# Designing a nanobody against Roseivivax acylphosphatase

A proline marked one end of the binding site on acylphosphatase from Roseivivax. It lay on a strand running beside a helix, in a surface that mixed hydrocarbon side chains with polar and charged ones. The binder was a 114-residue nanobody (VHH). All structures and all shifts in binding described here came from computation, and none was checked by experiment.

Target sequence: MAEIAAKVTVRGKVQGVGYRAYVQEKAAGAHVRGWVRNAEDGSVEALLAGEALDIEKVVQEMRGGPSGAQVEDVQSAPASTDEARGCKDLVVRQ

Starting nanobody: QVQLVESGGGLVQAEGSLRLSCLVSGDAFQANSKGWYRQAPGKQREFVARILLLWLKEYADSVRGRFTISKDNSKKTLYLQMGSLQPEDTAVYYCRLNYRRDYWGQGTQVTVSS

The predicted pose of the binder on its target:
Amino acid sequence: MAEIAAKVTVRGKVQGVGYRAYVQEKAAGAHVRGWVRNAEDGSVEALLAGEALDIEKVVQEMRGGPSGAQVEDVQSAPASTDEARGCKDLVVRQ
Amino acid sequence: QVQLVESGGGLVQAEGSLRLSCLVSGDAFQANSKGWYRQAPGKQREFVARILLLWLKEYADSVRGRFTISKDNSKKTLYLQMGSLQPEDTAVYYCRLNYRRDYWGQGTQVTVSS
């Protein structure tokens, strides 16, 4: 029942390849809300909030990524659901 | 190829302890989800403990407080420390990974005598 949040960082060839839209699609299908953004160091960062198993499904998809991406590393850490405040779905941030 | 090799099962008296190990081949240890399941004779396989999202530990109510799941990334090994064992814990214990699909070990027998 409890909603949790995870901060996920994805490294590799992951910017400029449709990665954020890919995450939005997978999150919508899994009922996961939060945000995703391109970080200045070249990584993609996502804050995912939802049920643990739903977040797990999204992270598994992120490990593969869209065609054109080359995912080299995926890291996950606990986060507060407060970081997804105001996010009713998965939104792209700057 | 993905291989999961369980070890550490055996015969133990009630209130005893065992530590199960699951050695995982190659890159499959990167799986986000790793866990232990068990199957007693005549029963369906049931969840025991798992790690989700690389860090979130979950336990079945029947083992909470008695069992501890952990992992050692350098040894590519998943562990289940089982304490305060009871005859009802008698089962074959299976290691499971989800790494693009489900992978299961062959199981290790745990028998708890009274």

Residues are numbered sequentially along each chain, not by an antibody scheme, and substitutions always refer to the binder. Each trial was built on, and compared with, the current lead, initially the starting nanobody.

At the start, binder CDR2 spanned helix and strand: L52 and L53 lay against the target helix, and W55 against target S76, A77 and P78. In CDR1, binder N32 and S33 made hydrogen bonds to target R63 and E56, respectively.

## Trial 1: L54H/W55Y/R100K

L54H/W55Y/R100K was predicted to be very harmful. Binder W55 had covered target S76, A77 and P78 and hydrogen-bonded to S76, whereas L54 and CDR3's R100 only grazed the target. The variant could not be placed reliably. Exchanging the broad indole for a smaller ring was a plausible cause, though it was not tested separately.

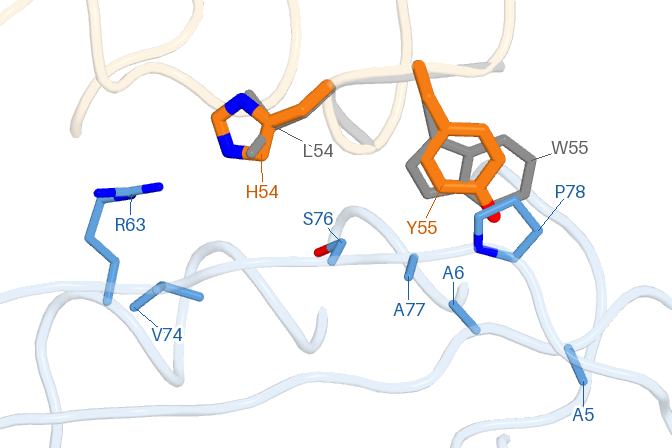
Binder W55Y and L54H near target R63, S76 and P78, with old side chains gray, new ones orange and target residues blue. These views use one predicted model apiece and draw its polar contacts as dashes; the text goes by what most predictions agree on, which may be fewer bonds.

## Trial 2: L53V

With L53V alone, computed binding went down sharply. Binder L53 in CDR2 had nestled against target I55 and E56, with backbone hydrogen bonds to E56 and S76. No trustworthy pose emerged for valine. Being shorter and branched next to the backbone, it may have filled the space between helix and strand poorly.

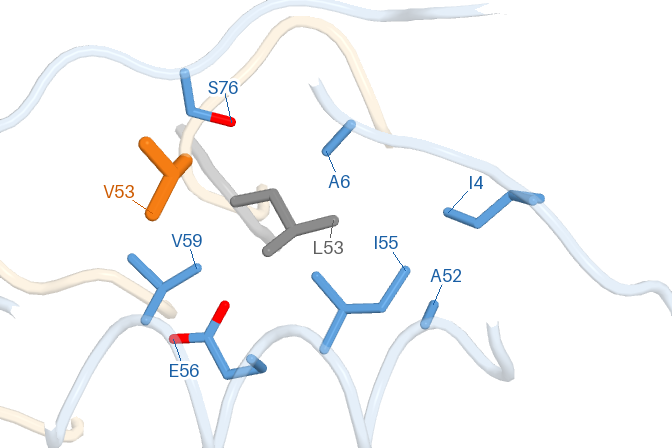
Binder L53V, laid onto the earlier design's pose, near target I55, E56 and S76.

## Trial 3: W55I

W55I was predicted to be strongly deleterious, and the variant's position on the target was uncertain. Isoleucine remained hydrophobic but offered neither a flat ring to lay over target A77 and P78 nor a side-chain donor for S76. Hydrophobicity alone was apparently insufficient.

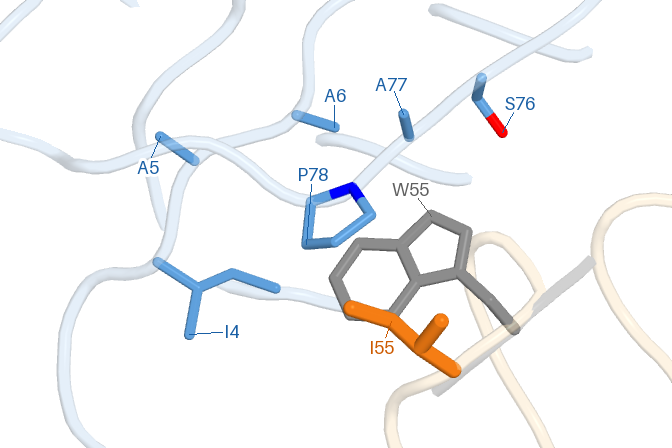
Binder W55I beside target S76, A77 and P78.

## Trial 4: A31S/L56Y/K57P/N98Y

Predicted binding was improved by A31S/L56Y/K57P/N98Y, which became the current lead. In CDR2, Y56 rested firmly on target I4 and A52, which leucine had only brushed. Binder S31 came within light reach of target Q60 and R63, while P57 and Y98 made no lasting contact.

Binder L52 also gained target A52, and W55 gained A6. Binder N32 lost its bond to target R63, and S33 traded its backbone bond to E56 for another hydrogen bond to that residue. The larger side chain at position 56 may have helped, but the credit belonged to the whole set.

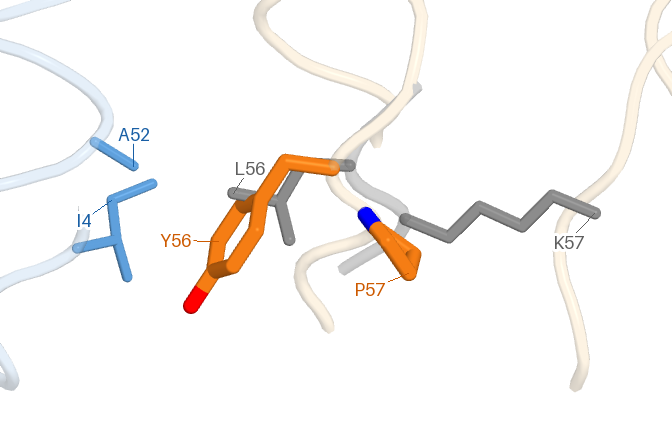
Binder L56Y and K57P with target I4 and A52.

## Trial 5: N32T/K34L/L54G

N32T/K34L/L54G was predicted to be beneficial and was carried forward. The new residues did little directly: T32 skimmed target R63, and L34 and G54 had no persistent contact. Elsewhere, binder W55 reached target I4, and Y98 settled on Q60 with a backbone hydrogen bond. Binder S33 lost its bond to target E56, and W55 its packing on S76. The gain may have come from a reseating of the loops, perhaps eased by glycine's flexibility.

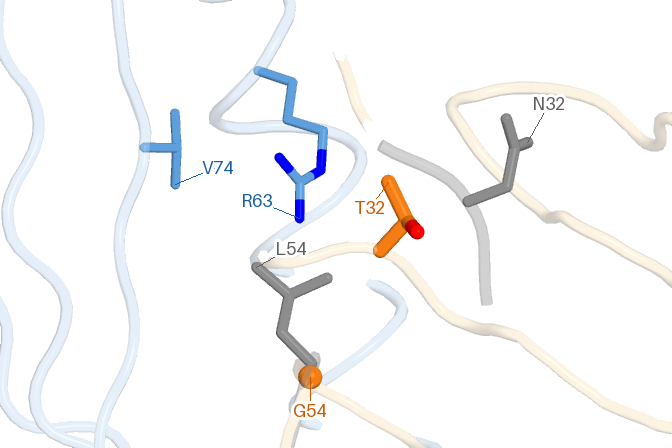
Binder N32T and L54G with target R63 and V74.

## Trial 6: L52H/L53R/Y56T

Computed binding went down steeply with L52H/L53R/Y56T. Binder L52 had covered target A52, L53 and E56; binder L53 had met I55, E56 and V59; and Y56 had covered I4 and A52. No dependable pose remained. Three polar replacements, one of them charged, probably suited this largely nonpolar patch badly.

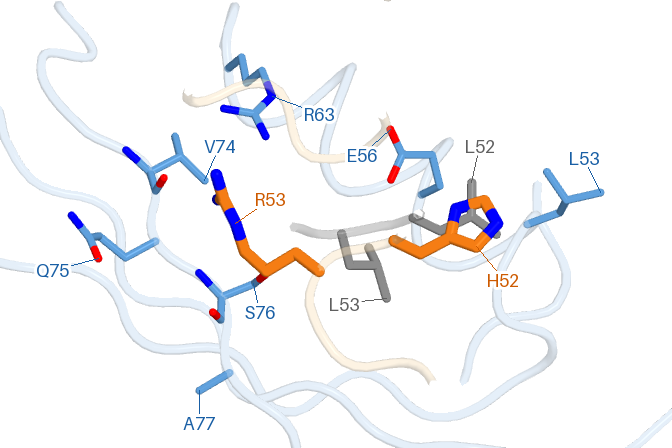
Binder L53R and L52H, superposed on the earlier design's pose, near target L53, E56 and S76.

## Trial 7: R50K/L52M/Y56H/Y99H

R50K/L52M/Y56H/Y99H greatly reduced predicted binding. Binder M52 kept target A52 and E56 but lost target L53, which K50 also failed to reach. H56 still lay on target I4 and A52. In CDR3, H99 gave up tyrosine's contact with target R63, and the backbone bonds from binder Y98 and R100 to Q60 disappeared. The damage may thus have been shared between two loops.

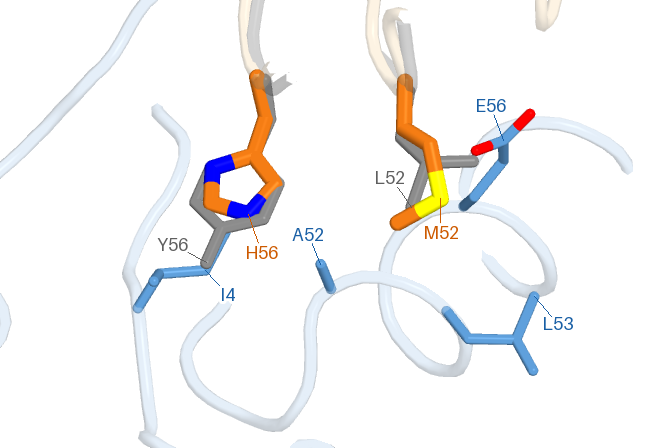
Binder L52M and Y56H against target I4, A52, L53 and E56.

## Trial 8: A28N

A28N was predicted to be helpful, and the variant took over as the current lead. This CDR1 position made no steady contact as either alanine or asparagine. However, binder S31 gained a hydrogen bond to the backbone of target V74, and W55 recovered its packing on S76. The effect appeared indirect, possibly through the shape of CDR1.

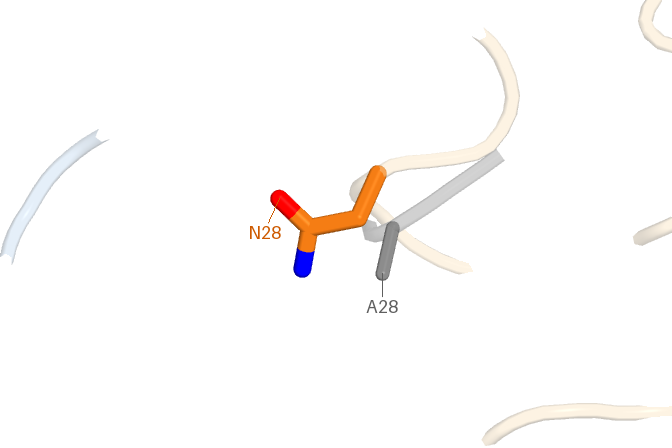
Binder A28N, with no target residue close enough to be drawn.

## Trial 9: S31I/W55H/Y56L

Predicted binding was much reduced by S31I/W55H/Y56L. Binder I31 lay along target V71 to V74 but lost serine's hydrogen bonds to R63 and V74. H55 retained only target P78 from tryptophan's footprint on I4, A6, S76, A77 and P78, and L56 lost I4 and A52. CDR3's backbone bonds to target Q60 also went, although binder S33 gained a bond there. New nonpolar contact evidently did not offset these losses.

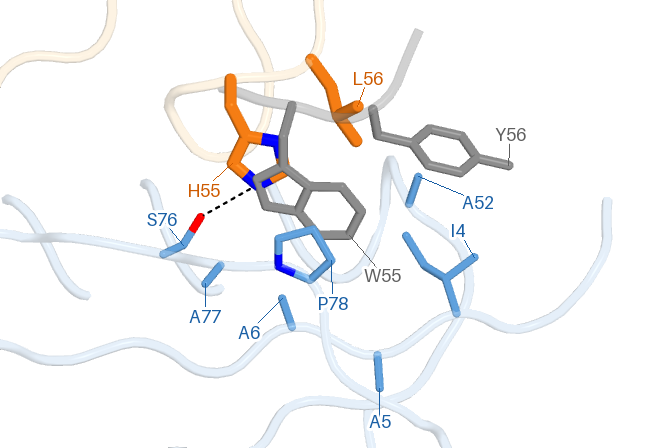
Binder W55H and Y56L near target I4, A52, S76 and P78.

## Trial 10: Q30N/S33N/L52Y/R100N

Q30N/S33N/L52Y/R100N was predicted to be highly deleterious. Binder Y52 kept all of leucine's partners, and positions 30 and 33 had little contact before or after. N100, however, lost arginine's packing on target R63 and its backbone bond to Q60. Binder Y98 also left Q60, and W55 packed less on S76. The release of CDR3 from the helix was a likely contributor.

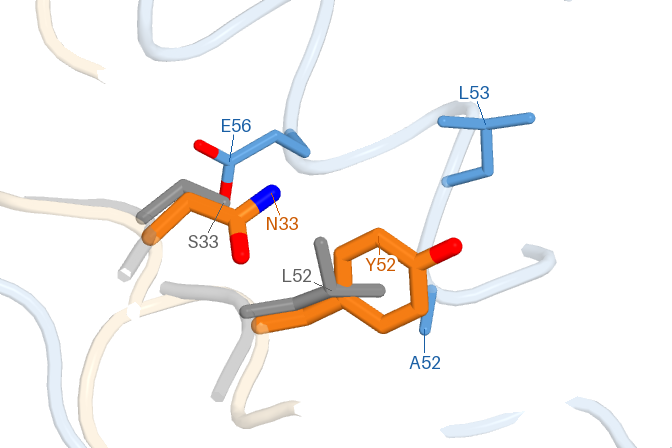
Binder L52Y and S33N facing target A52, L53 and E56.

## Trial 11: S31G/L52Q/L53I

With S31G/L52Q/L53I, computed binding went far down, and no credible pose was found. Glycine removed the hydroxyl available to target V74, and glutamine put an amide against target A52 and L53. Isoleucine, like valine earlier, branched close to the backbone at binder position 53. Any of these could have mattered.

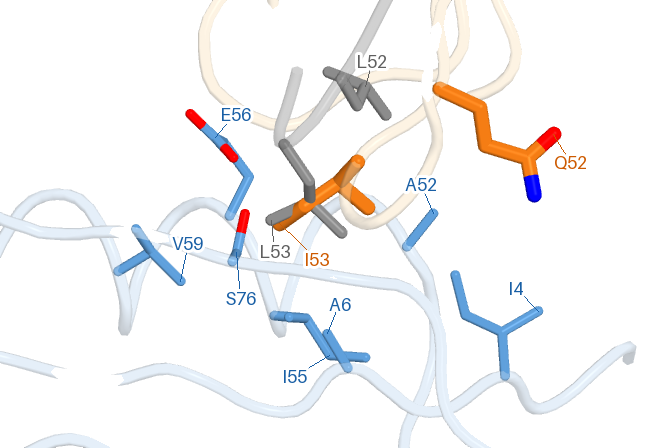
Binder L53I and L52Q near target A52, I55, E56 and V59.

## Trial 12: S31T/L52I/Y99F

S31T/L52I/Y99F was predicted to be harmful, though less severely than the preceding set. Binder I52 preserved leucine's contacts. T31 kept a hydroxyl but merely grazed target R63, without either of serine's hydrogen bonds, perhaps because its methyl group got in the way. F99 slipped off target R63, binder R100 lost both Q60 and R63, and W55 lost packing on S76.

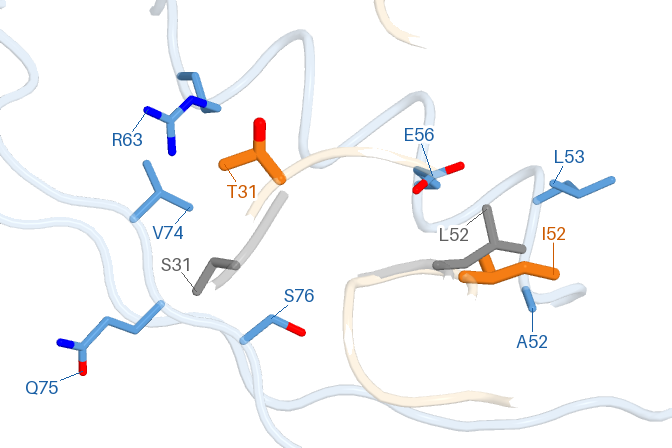
Binder L52I and S31T with target A52, L53, R63 and V74.

## Trial 13: R50L/L53F/W55F

For R50L/L53F/W55F, predicted binding was markedly reduced. The pose shifted: binder L50 moved from target L53 to E56, and framework F47 met target M1 and L53. F53 lay among target A6, I55, V59 and S76 but lacked the backbone bond to E56, while F55 held no steady contact. Binder S31, L52 and Y56 each lost a partner too. The bulkier side chain at 53 and the smaller one at 55 may together have displaced the loop.

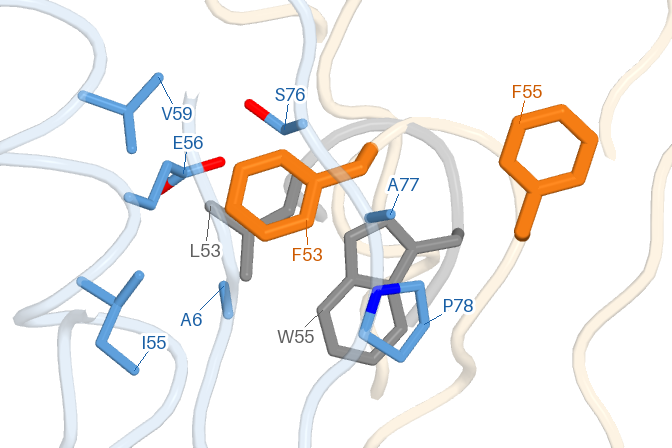
Binder L53F and W55F near target A6, I55, V59 and P78.

## Trial 14: S33R/Y98M/Y99F

S33R/Y98M/Y99F was predicted to be very harmful. Binder R33 formed a salt bridge with target E56, which serine had hardly reached. Yet M98 and F99 lost target Q60 and R63, respectively, and hydrogen bonds vanished from binder S31 to V74, L53 to E56 and R100 to Q60. An attractive charge pair did not compensate for these losses, although its own effect remained unknown.

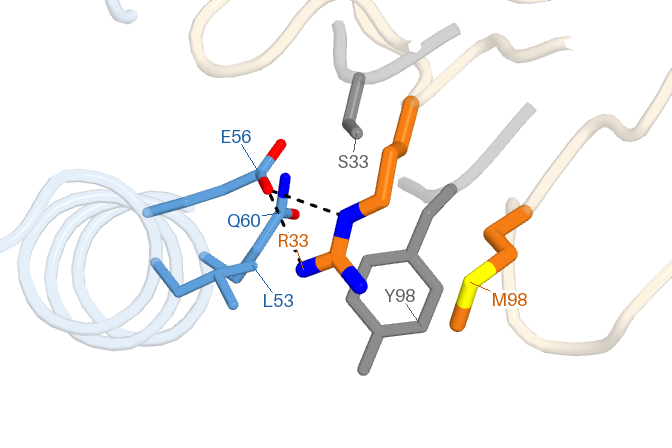
Binder S33R and Y98M with target L53, E56 and Q60.

## Trial 15: W55Q

W55Q on its own sent computed binding down substantially. Glutamine could in principle donate a hydrogen bond, but it made none to target S76 and packed only against P78. Binder L53 exchanged target V59 for A52, and R100 lost its bond to Q60. Together with W55I, this suggested that the position needed the indole's combination of breadth and hydrogen bonding.

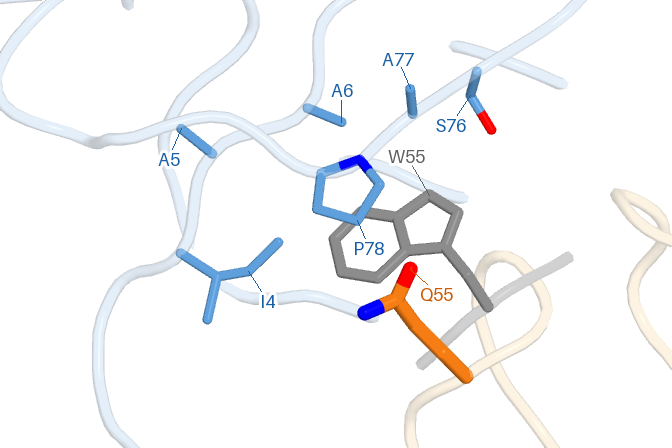
Binder W55Q beside target I4, A6, S76 and P78.

## Trial 16: R50Q/L53T/R100K

R50Q/L53T/R100K was predicted to be strongly deleterious. Binder T53 kept target I55 and E56 and made backbone bonds to E56 and S76, but fell short of V59. Q50 only brushed target L53. K100 lost Q60 and R63 despite retaining a positive charge, and binder Y98 lost its bond to Q60. Side-chain reach and shape probably mattered at these positions.

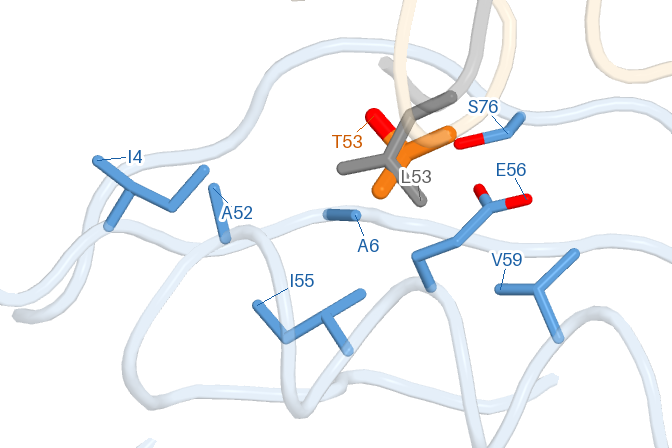
Binder L53T near target I55, E56, V59 and S76.

## What the predictions favored

The best design was the lead from trial 8, carrying A28N/A31S/N32T/K34L/L54G/L56Y/K57P/N98Y. Its predicted binding was far better than that of the starting nanobody, and its interface was modelled with confidence.

Final nanobody: QVQLVESGGGLVQAEGSLRLSCLVSGDNFQSTSLGWYRQAPGKQREFVARILLGWYPEYADSVRGRFTISKDNSKKTLYLQMGSLQPEDTAVYYCRLYYRRDYWGQGTQVTVSS

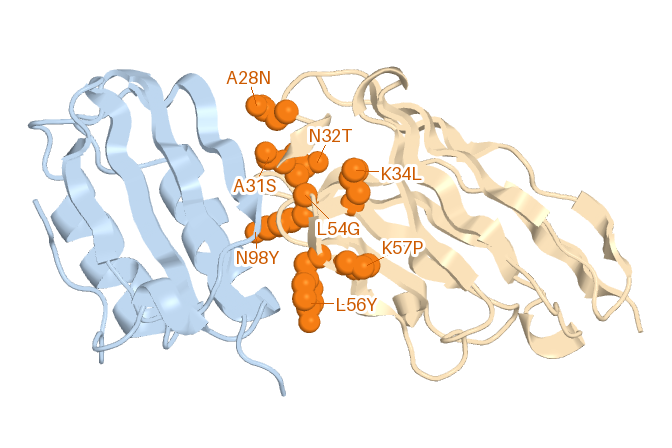
The whole final complex, with the target pale blue, the binder pale orange and side chains that differ from the start as orange spheres.

The predictions favored a hydrophobic core in binder CDR2. The firmest evidence, from single substitutions, supported tryptophan at 55, spanning target I4, A6 and S76 to P78, and leucine at 53, against target I55, E56 and V59. Leucine at 52 and tyrosine at 56 extended this core over target A52, L53 and I4, with binder R50 also resting on target L53.

Around the core, the models favored a small hydroxyl side chain at binder 31, bridging target R63 and V74, and binder Y98, Y99 and R100 holding CDR3 against Q60 and R63. These preferences were less certain because they came from combined substitutions. The changes to avoid were a smaller side chain at 55, a β-branched one at 53, several polar replacements across the core, and new contacts gained at the expense of CDR3's backbone bonds to target Q60.